User: This site mixes charged helical side chains with an exposed tryptophan and a hydrophobic tail. How can an antibody cover the greasy parts while satisfying the charges?

The target is UniProt Q9VR94: GVTEEQMWSAGKLMRDVCLPKYPKVSVEVADNIRNGDIPNSKDTNCYINCILEMMQAIKKGKFQLESTLKQMDIMLPDSYKDEYRKGINLCKDSTVGLKNAPNCDPAHALLSCLKNNIKVFVFP

The starting Fv: VH: QVQLQESGPGLVKPSETLSLTCTVSGFSISDYYVHWVRQAPGKGLEWLGVIYYSGSTRYNTPFTSRLTISVDTSKNQFSLKLSSVTAADTAVYYCARELWYSFDYWGQGTLVTVSS VL: EIVLTQSPDFQSVTPKEKVTITCRASQSIGSYIHWYQQKPDQSPKLLIKYASKSFSGIPSRFSGSGSGTDFTLTINSLEAEDAATYYCQQSYSRPYTFGQGTKLEIK

In silico complex, binder last:
Amino acid sequence: GVTEEQMWSAGKLMRDVCLPKYPKVSVEVADNIRNGDIPNSKDTNCYINCILEMMQAIKKGKFQLESTLKQMDIMLPDSYKDEYRKGINLCKDSTVGLKNAPNCDPAHALLSCLKNNIKVFVFP
Amino acid sequence: QVQLQESGPGLVKPSETLSLTCTVSGFSISDYYVHWVRQAPGKGLEWLGVIYYSGSTRYNTPFTSRLTISVDTSKNQFSLKLSSVTAADTAVYYCARELWYSFDYWGQGTLVTVSS
Amino acid sequence: EIVLTQSPDFQSVTPKEKVTITCRASQSIGSYIHWYQQKPDQSPKLLIKYASKSFSGIPSRFSGSGSGTDFTLTINSLEAEDAATYYCQQSYSRPYTFGQGTKLEIK
Repeated sequence: GVTEEQMWSAGKLMRDVCLPKYPKVSVEVADNIRNGDIPNSKDTNCYINCILEMMQAIKKGKFQLESTLKQMDIMLPDSYKDEYRKGINLCKDSTVGLKNAPNCDPAHALLSCLKNNIKVFVFP
Repeated sequence: QVQLQESGPGLVKPSETLSLTCTVSGFSISDYYVHWVRQAPGKGLEWLGVIYYSGSTRYNTPFTSRLTISVDTSKNQFSLKLSSVTAADTAVYYCARELWYSFDYWGQGTLVTVSS
Repeated sequence: EIVLTQSPDFQSVTPKEKVTITCRASQSIGSYIHWYQQKPDQSPKLLIKYASKSFSGIPSRFSGSGSGTDFTLTINSLEAEDAATYYCQQSYSRPYTFGQGTKLEIK
């Protein structure tokens, strides 16, 4: 299965694409988001949206449940999968009714829901 | 295979600058966060600081004025400089790789003695 | 900064007995605690990540539990090779900090 080194490398690739697009989001802010400290600002929300789009979890502000479940099977070590599947399913409606432009509100809502429903919360 | 190895002088005079190098193999230092941690004789572990793959650094509060961590990616090396040392800086110095928030690989450590 | 307080500082235990080491954080840190073993004259070795996940190759007698502020490392049926100092470390925020250590001796 996927090793923790492979998971780190995949996450770094996504961060290397997304973080430079949002210069107000520092490495430490991105790491805080990874630890589940998820601020609600345009820059941080849209950084999160960039990551979630690369993971095929969100498309034009709409949560892609089946794609997300498929990507998690590919990208996570086996020991993480059951917890993540449960959390992902609990969050299937988290983006319903939210407007994506200009503040990337669905990304914030989705990640906040996942943080509340996943014990060992890791994010790119 | 992943390895980290500290090198540098084992003896430093008070008020001078302690300078150490960590040479890594089996991974690129530009792909991971790398840290310095020290341990005074008979004491616990003390986190000194980190260099991120962006080149930015974060230092533990007591060391912000004296500590510099830098990287030479072409040599797969990173370094520590600690200025104005005293006997309190005598310790074994470790370099370590962070993977997903914990230190999965450590160097063997190098003892630096500050003689007064 | 987040202070980690381990208990006990020192414990002498009989082989094959169960040992419990605690680590208390000065604020809630979720599950972002990690445990290391350091044998004399050696570098620390990672044992447990995220409070409860064993690192690769670690004997099953080592386990961890807890969340929030109170964390426990448990060693079921100690072996002579387990004589070492054990440290908890938080990664919730920088600066990363370690507990003061717990030294175990086997009688």

Reply: All structures and binding outcomes here are computed, not measured. H: and L: mark the antibody's heavy and light chains, unprefixed residues are the target's, and numbering is sequential along each chain.

User: The first trial is H:S30D/H:D31N/L:Y92S. H:Ser30 grazes Lys12, H:Asp31 forms a salt bridge with it, and the L:Tyr92 backbone hydrogen-bonds to Asn35. Does the variant outperform the start?

Reply: No, they are predicted to perform alike, so the start stays. H:Asn31 trades the salt bridge for a hydrogen bond to Ser9, which may compensate. H:Asp30 and L:Ser92 only brush the target.

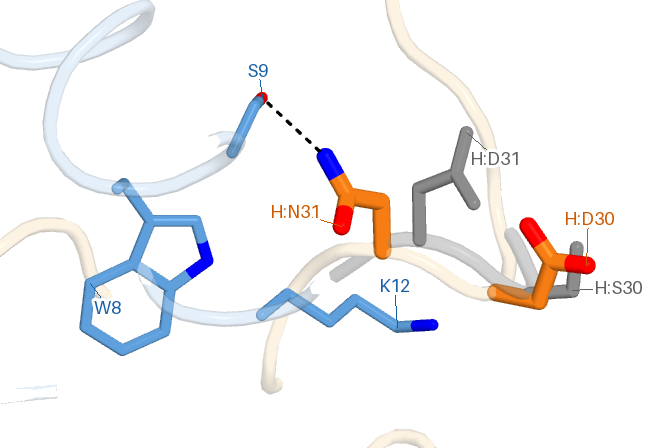
H:D31N and H:S30D near Trp8, Ser9 and Lys12, with old side chains gray, new ones orange and target residues blue. Dashes in these pictures mark polar contacts in a single prediction; the text follows the consensus of the predictions, so the two can differ.

User: H:Tyr32 rests against Trp8. Is H:Y32A an upgrade or a downgrade?

Reply: A large predicted downgrade, with no reliable binding arrangement. Alanine probably leaves a gap where the ring meets Trp8.

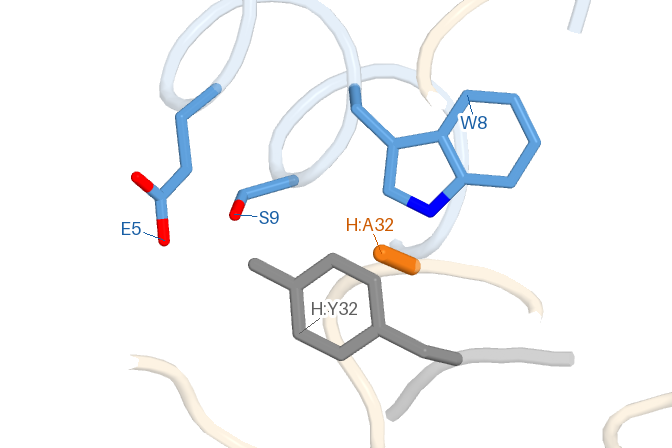
H:Y32A near Glu5, Trp8 and Ser9.

User: H:Y32I/L:Y50Q replaces that ring and another lying against Val120. Does it impair binding?

Reply: Yes, severely in the prediction, and the complex is too uncertain to read contacts from. Isoleucine may be a poor substitute for an aromatic face, though the light-chain replacement could contribute.

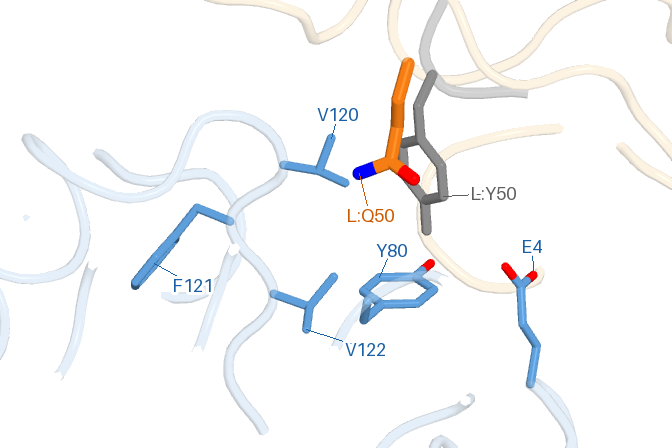
L:Y50Q near Tyr80, Val120 and Phe121.

User: Does L:Y92H/L:S93N disrupt association? L:Tyr92 has its backbone bond to Asn35, while L:Ser93 has no stable contact.

Reply: No, predicted association improves slightly, making this the best design so far. L:His92 keeps the bond and L:Asn93 finds no partner, so contacts don't explain the gain.

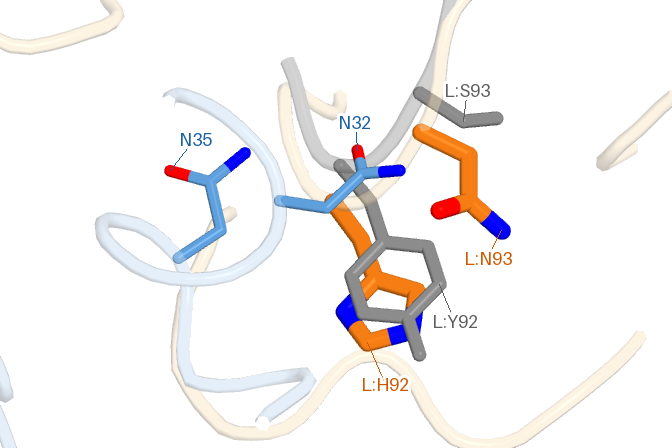
L:Y92H/L:S93N near Asn32 and Asn35.

User: Would H:D31E/H:Y52F/H:W100F be a stronger or weaker candidate? H:Asp31 pairs with Lys12, and H:Tyr52 hydrogen-bonds to Glu28. H:Trp100 bonds to the Glu4 backbone and nestles among Met7, Trp8, Arg34, Val122 and Phe123.

Reply: Weaker, the prediction suggests. Those polar links disappear, and H:Phe100 no longer reaches Arg34 or Phe123. Phenylalanine's lack of a hydroxyl or indole NH may matter, but no single replacement can be blamed.

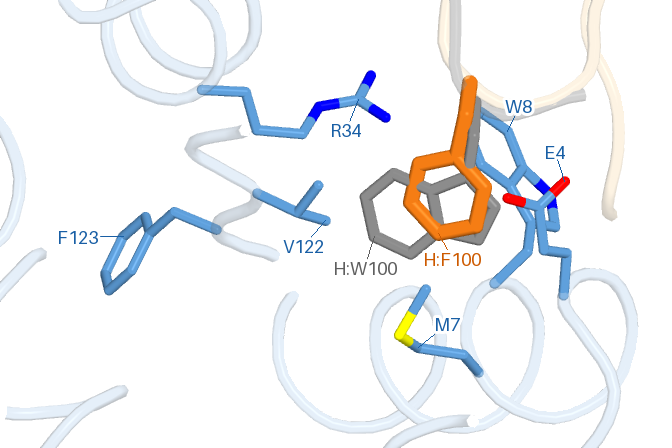
H:W100F among Glu4, Met7, Trp8, Arg34, Val122 and Phe123.

User: H:Y32M/H:W100Y changes two rings that touch Trp8. Is it worth synthesizing for tighter binding?

Reply: No, it is predicted to bind far worse, and no dependable complex emerges. Every H:Tyr32 replacement shares this result, suggesting that ring's loss is enough to explain it.

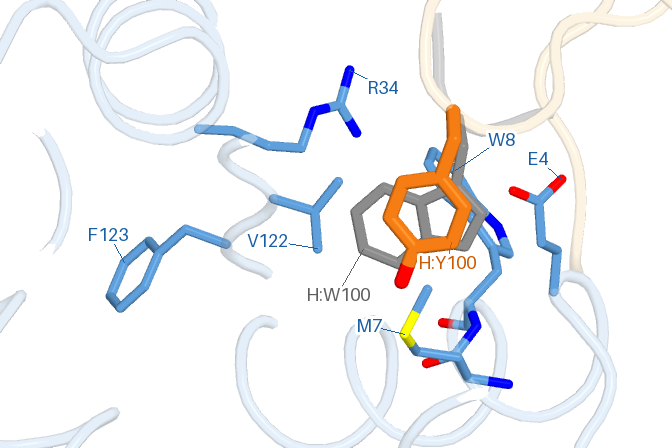
H:W100Y near Glu4, Met7, Trp8 and Val122.

User: Does H:Y53W/L:H92S/L:N93S outperform the best design so far? H:Tyr53 touches Trp8 and Lys12, L:His92 bonds to Asn35, and L:Asn93 has no partner.

Reply: No, predicted performance is similar, so it isn't kept. H:Trp53 additionally reaches Arg15 while L:Ser92 loses the backbone bond, effects that might cancel.

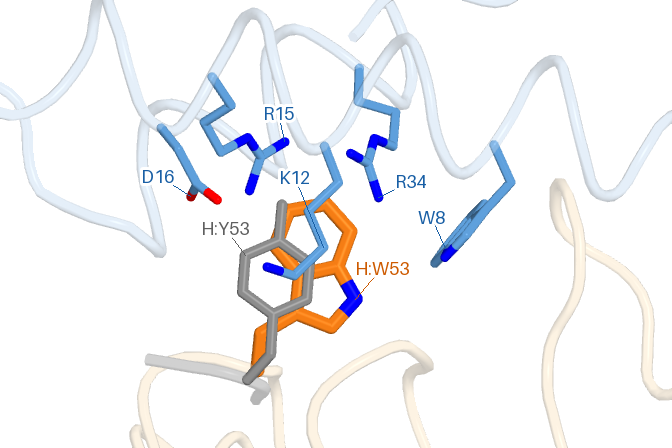
H:Y53W near Trp8, Lys12 and Arg15.

User: H:Y52W/L:H92S/L:N93S repeats those light-chain replacements and changes the tyrosine touching Val27 and Glu28. Upgrade or downgrade?

Reply: A slight predicted upgrade, and all three carry forward. H:Trp52 keeps Val27 but loses Glu28, and L:Ser92 only skims Asn35. A new salt bridge from H:Glu98 to Arg34 may help, although L:Arg94 now sits near that same positive charge.

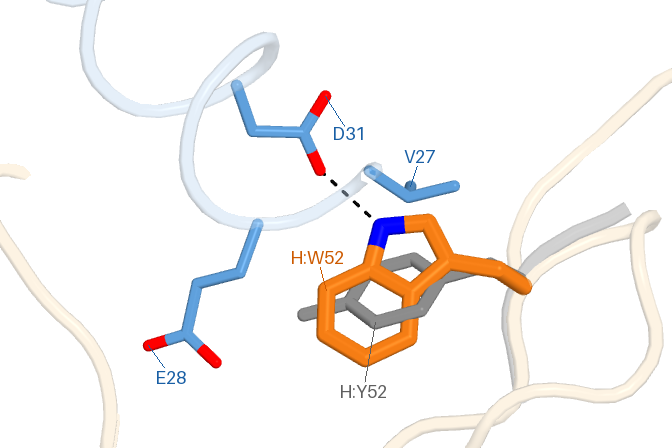
H:Y52W near Val27, Glu28 and Asp31.

User: Does H:W52Y/H:Y53W/H:S54Y impair binding? In this CDR-H2 stretch, H:Trp52 touches Val27, H:Tyr53 touches Lys12, and H:Ser54 grazes Val27.

Reply: No, modelled binding is about level, and the best design so far stands. H:Tyr52 adds Asp31, H:Trp53 adds Trp8 and Arg15, and H:Tyr54 hydrogen-bonds to Asp16. Losing the salt bridge to Lys12 may offset these additions.

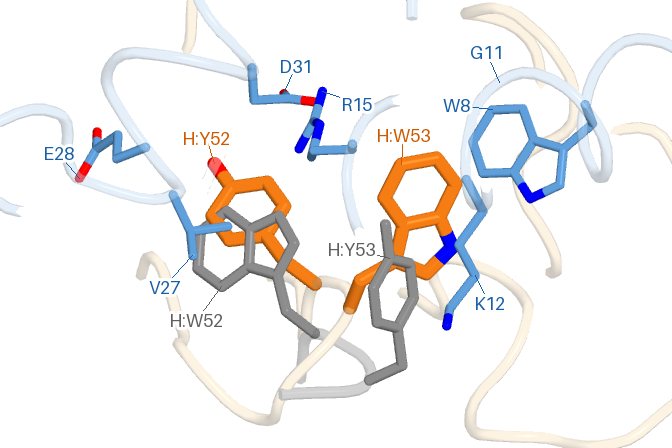
H:Y53W and H:W52Y near Trp8, Lys12, Arg15, Val27 and Asp31.

User: Does H:Y33W/H:W52Y disrupt association? H:Tyr33 lies against Trp8 and Arg34 and hydrogen-bonds to Arg15 and Asp31, while H:Trp52 touches Val27.

Reply: Yes, predicted association weakens. H:Trp33 keeps the packing but loses both hydrogen bonds, suggesting that the hydroxyl matters. However, H:Tyr52 also shifts to Asp31, and L:Arg94 loses its salt bridge there.

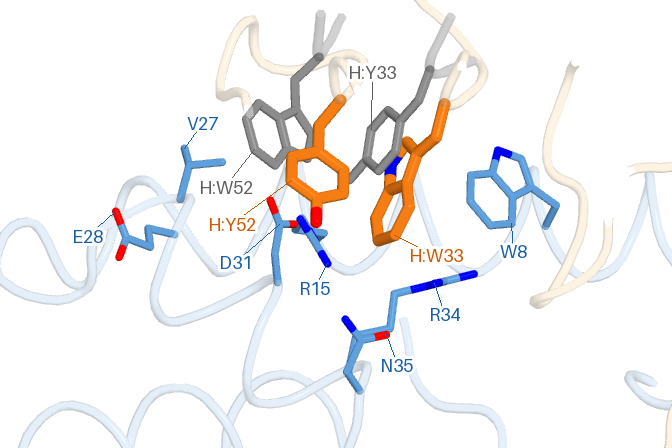
H:Y33W/H:W52Y near Trp8, Arg15, Val27 and Asp31.

User: Would H:S30T/H:D31E/H:W52Y be stronger or weaker? H:Ser30 grazes Lys12, H:Asp31 pairs with it, and H:Trp52 meets Val27.

Reply: Weaker, by prediction. H:Thr30 remains peripheral and H:Tyr52 adds Asp31, but H:Glu31 loses the salt bridge. H:Tyr33 also leaves Trp8, as in the other H:D31E trial, so the longer acid may unsettle CDR-H1, though it is never tried alone.

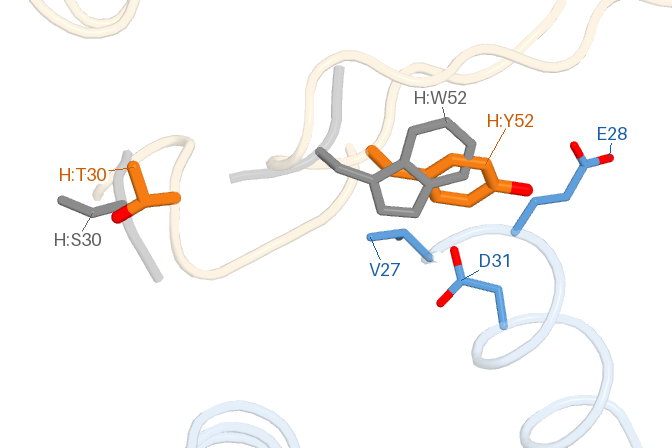
H:W52Y and H:S30T, shown with Val27, Glu28 and Asp31.

User: Is H:V50Y/L:Y32N/L:R94W worth synthesizing? H:Val50 has no stable contact, L:Tyr32 brushes Phe121, and L:Arg94 pairs with Asp31 close to Arg34.

Reply: Yes, likely so: predicted binding is far better, and this becomes the best design so far. H:Tyr50 hydrogen-bonds to Asp31, L:Trp94 lies against Asn35, and L:Asn32 has no lasting contact. Elsewhere, H:Arg58 bonds to Asn32 and L:Tyr96 to Asn35. The combination plausibly relieves repulsion from Arg34 while giving Asp31 a neutral partner, but the credit cannot be divided.

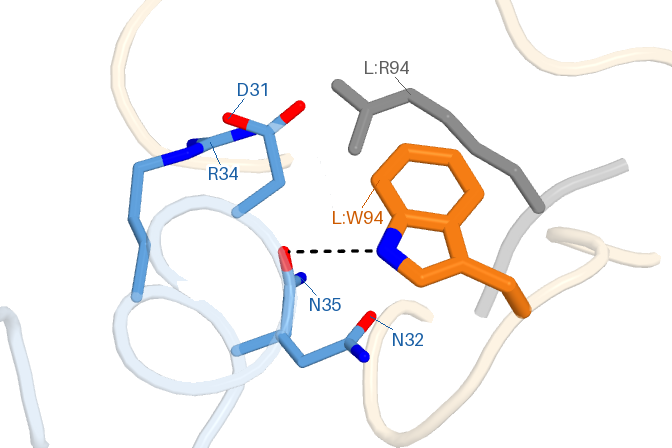
L:R94W near Asp31, Asn32, Arg34 and Asn35.

User: Does H:W52Y/H:Y101H/L:F55Q outperform that? H:Trp52 now touches Trp8 and Lys12. H:Tyr101 contacts Asn35 and Val122 and bonds to the Arg34 and Phe123 backbones. L:Phe55 has no regular partner.

Reply: No, they are predicted to bind alike, so nothing carries forward. H:Tyr52 keeps Trp8, H:His101 keeps only the Arg34 bond, and L:Gln55 grazes Glu4. Gains elsewhere, including a bond from H:Tyr33 to Arg34, may compensate.

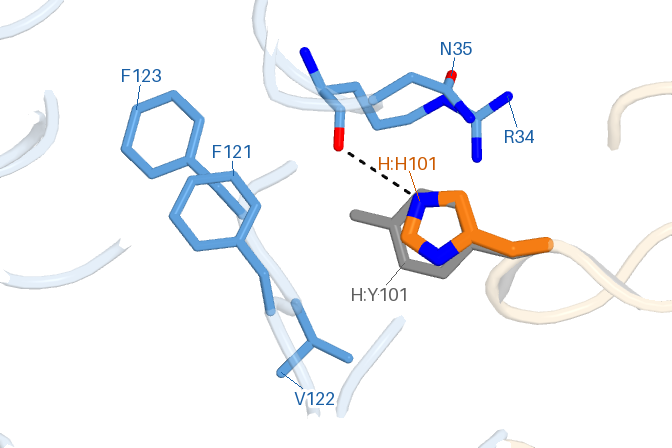
H:Y101H near Arg34, Asn35, Val122 and Phe123.

User: H:W52Y/H:Y101F/L:F55Q starts from those same contacts. Upgrade or downgrade?

Reply: Neither; it is a predicted sideways move and isn't kept. The antibody docks differently, with H:Tyr52 bonding to Glu53, H:Phe101 against Leu13, Met14 and Met54, and L:Gln55 unengaged. Losing the hydroxyl may favor this greasier patch, so the tie doesn't show that phenylalanine suits the original site.

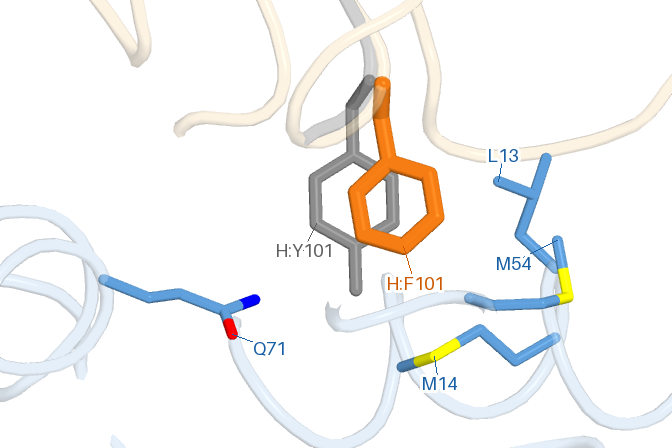
H:Y101F near Leu13, Met14 and Met54, with the old binder laid onto the new pose.

User: Which design is best overall?

Reply: The one carrying H:V50Y/H:Y52W/L:Y32N/L:Y92S/L:R94W, predicted to bind far better than the start, with a confidently modelled interface.

Its sequence: VH: QVQLQESGPGLVKPSETLSLTCTVSGFSISDYYVHWVRQAPGKGLEWLGYIWYSGSTRYNTPFTSRLTISVDTSKNQFSLKLSSVTAADTAVYYCARELWYSFDYWGQGTLVTVSS VL: EIVLTQSPDFQSVTPKEKVTITCRASQSIGSNIHWYQQKPDQSPKLLIKYASKSFSGIPSRFSGSGSGTDFTLTINSLEAEDAATYYCQQSSSWPYTFGQGTKLEIK

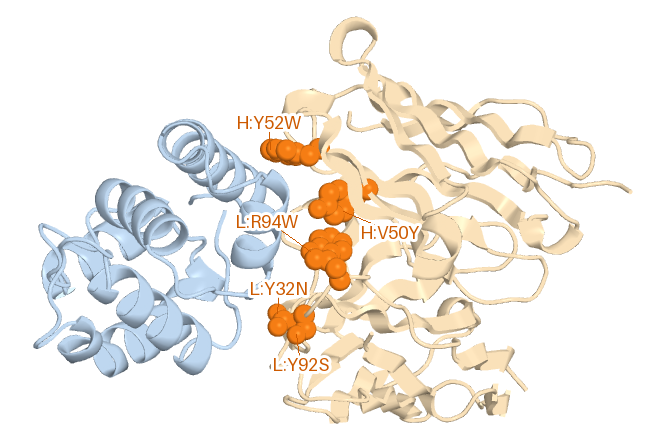
The final complex, with the target pale blue, the binder pale orange and side chains that differ from the start as orange spheres.

User: What does this target want from a binder?

Reply: The predictions favor aromatic rings around Trp8, most clearly H:Tyr32, with H:Trp100 spanning that helix and the hydrophobic tail. They favor tyrosines that both pack and hydrogen-bond: H:Tyr33 at Arg15 and Asp31 and, less strictly, H:Tyr101 between Arg34 and the tail. Around Asp31, Arg34 and Asn35, they prefer neutral H:Tyr50 and L:Trp94, introduced together with L:Asn32. Salt bridges to Glu4, Glu5, Lys12, Glu28 and Arg34 complete the modelled interface.

They disfavor nonaromatic replacements of H:Tyr32 and the combinations containing H:Y33W, H:D31E or a smaller ring in place of H:Trp100. Extra contacts from bulkier replacements of H:Tyr53 and H:Ser54 bring no predicted gain in the combinations tried.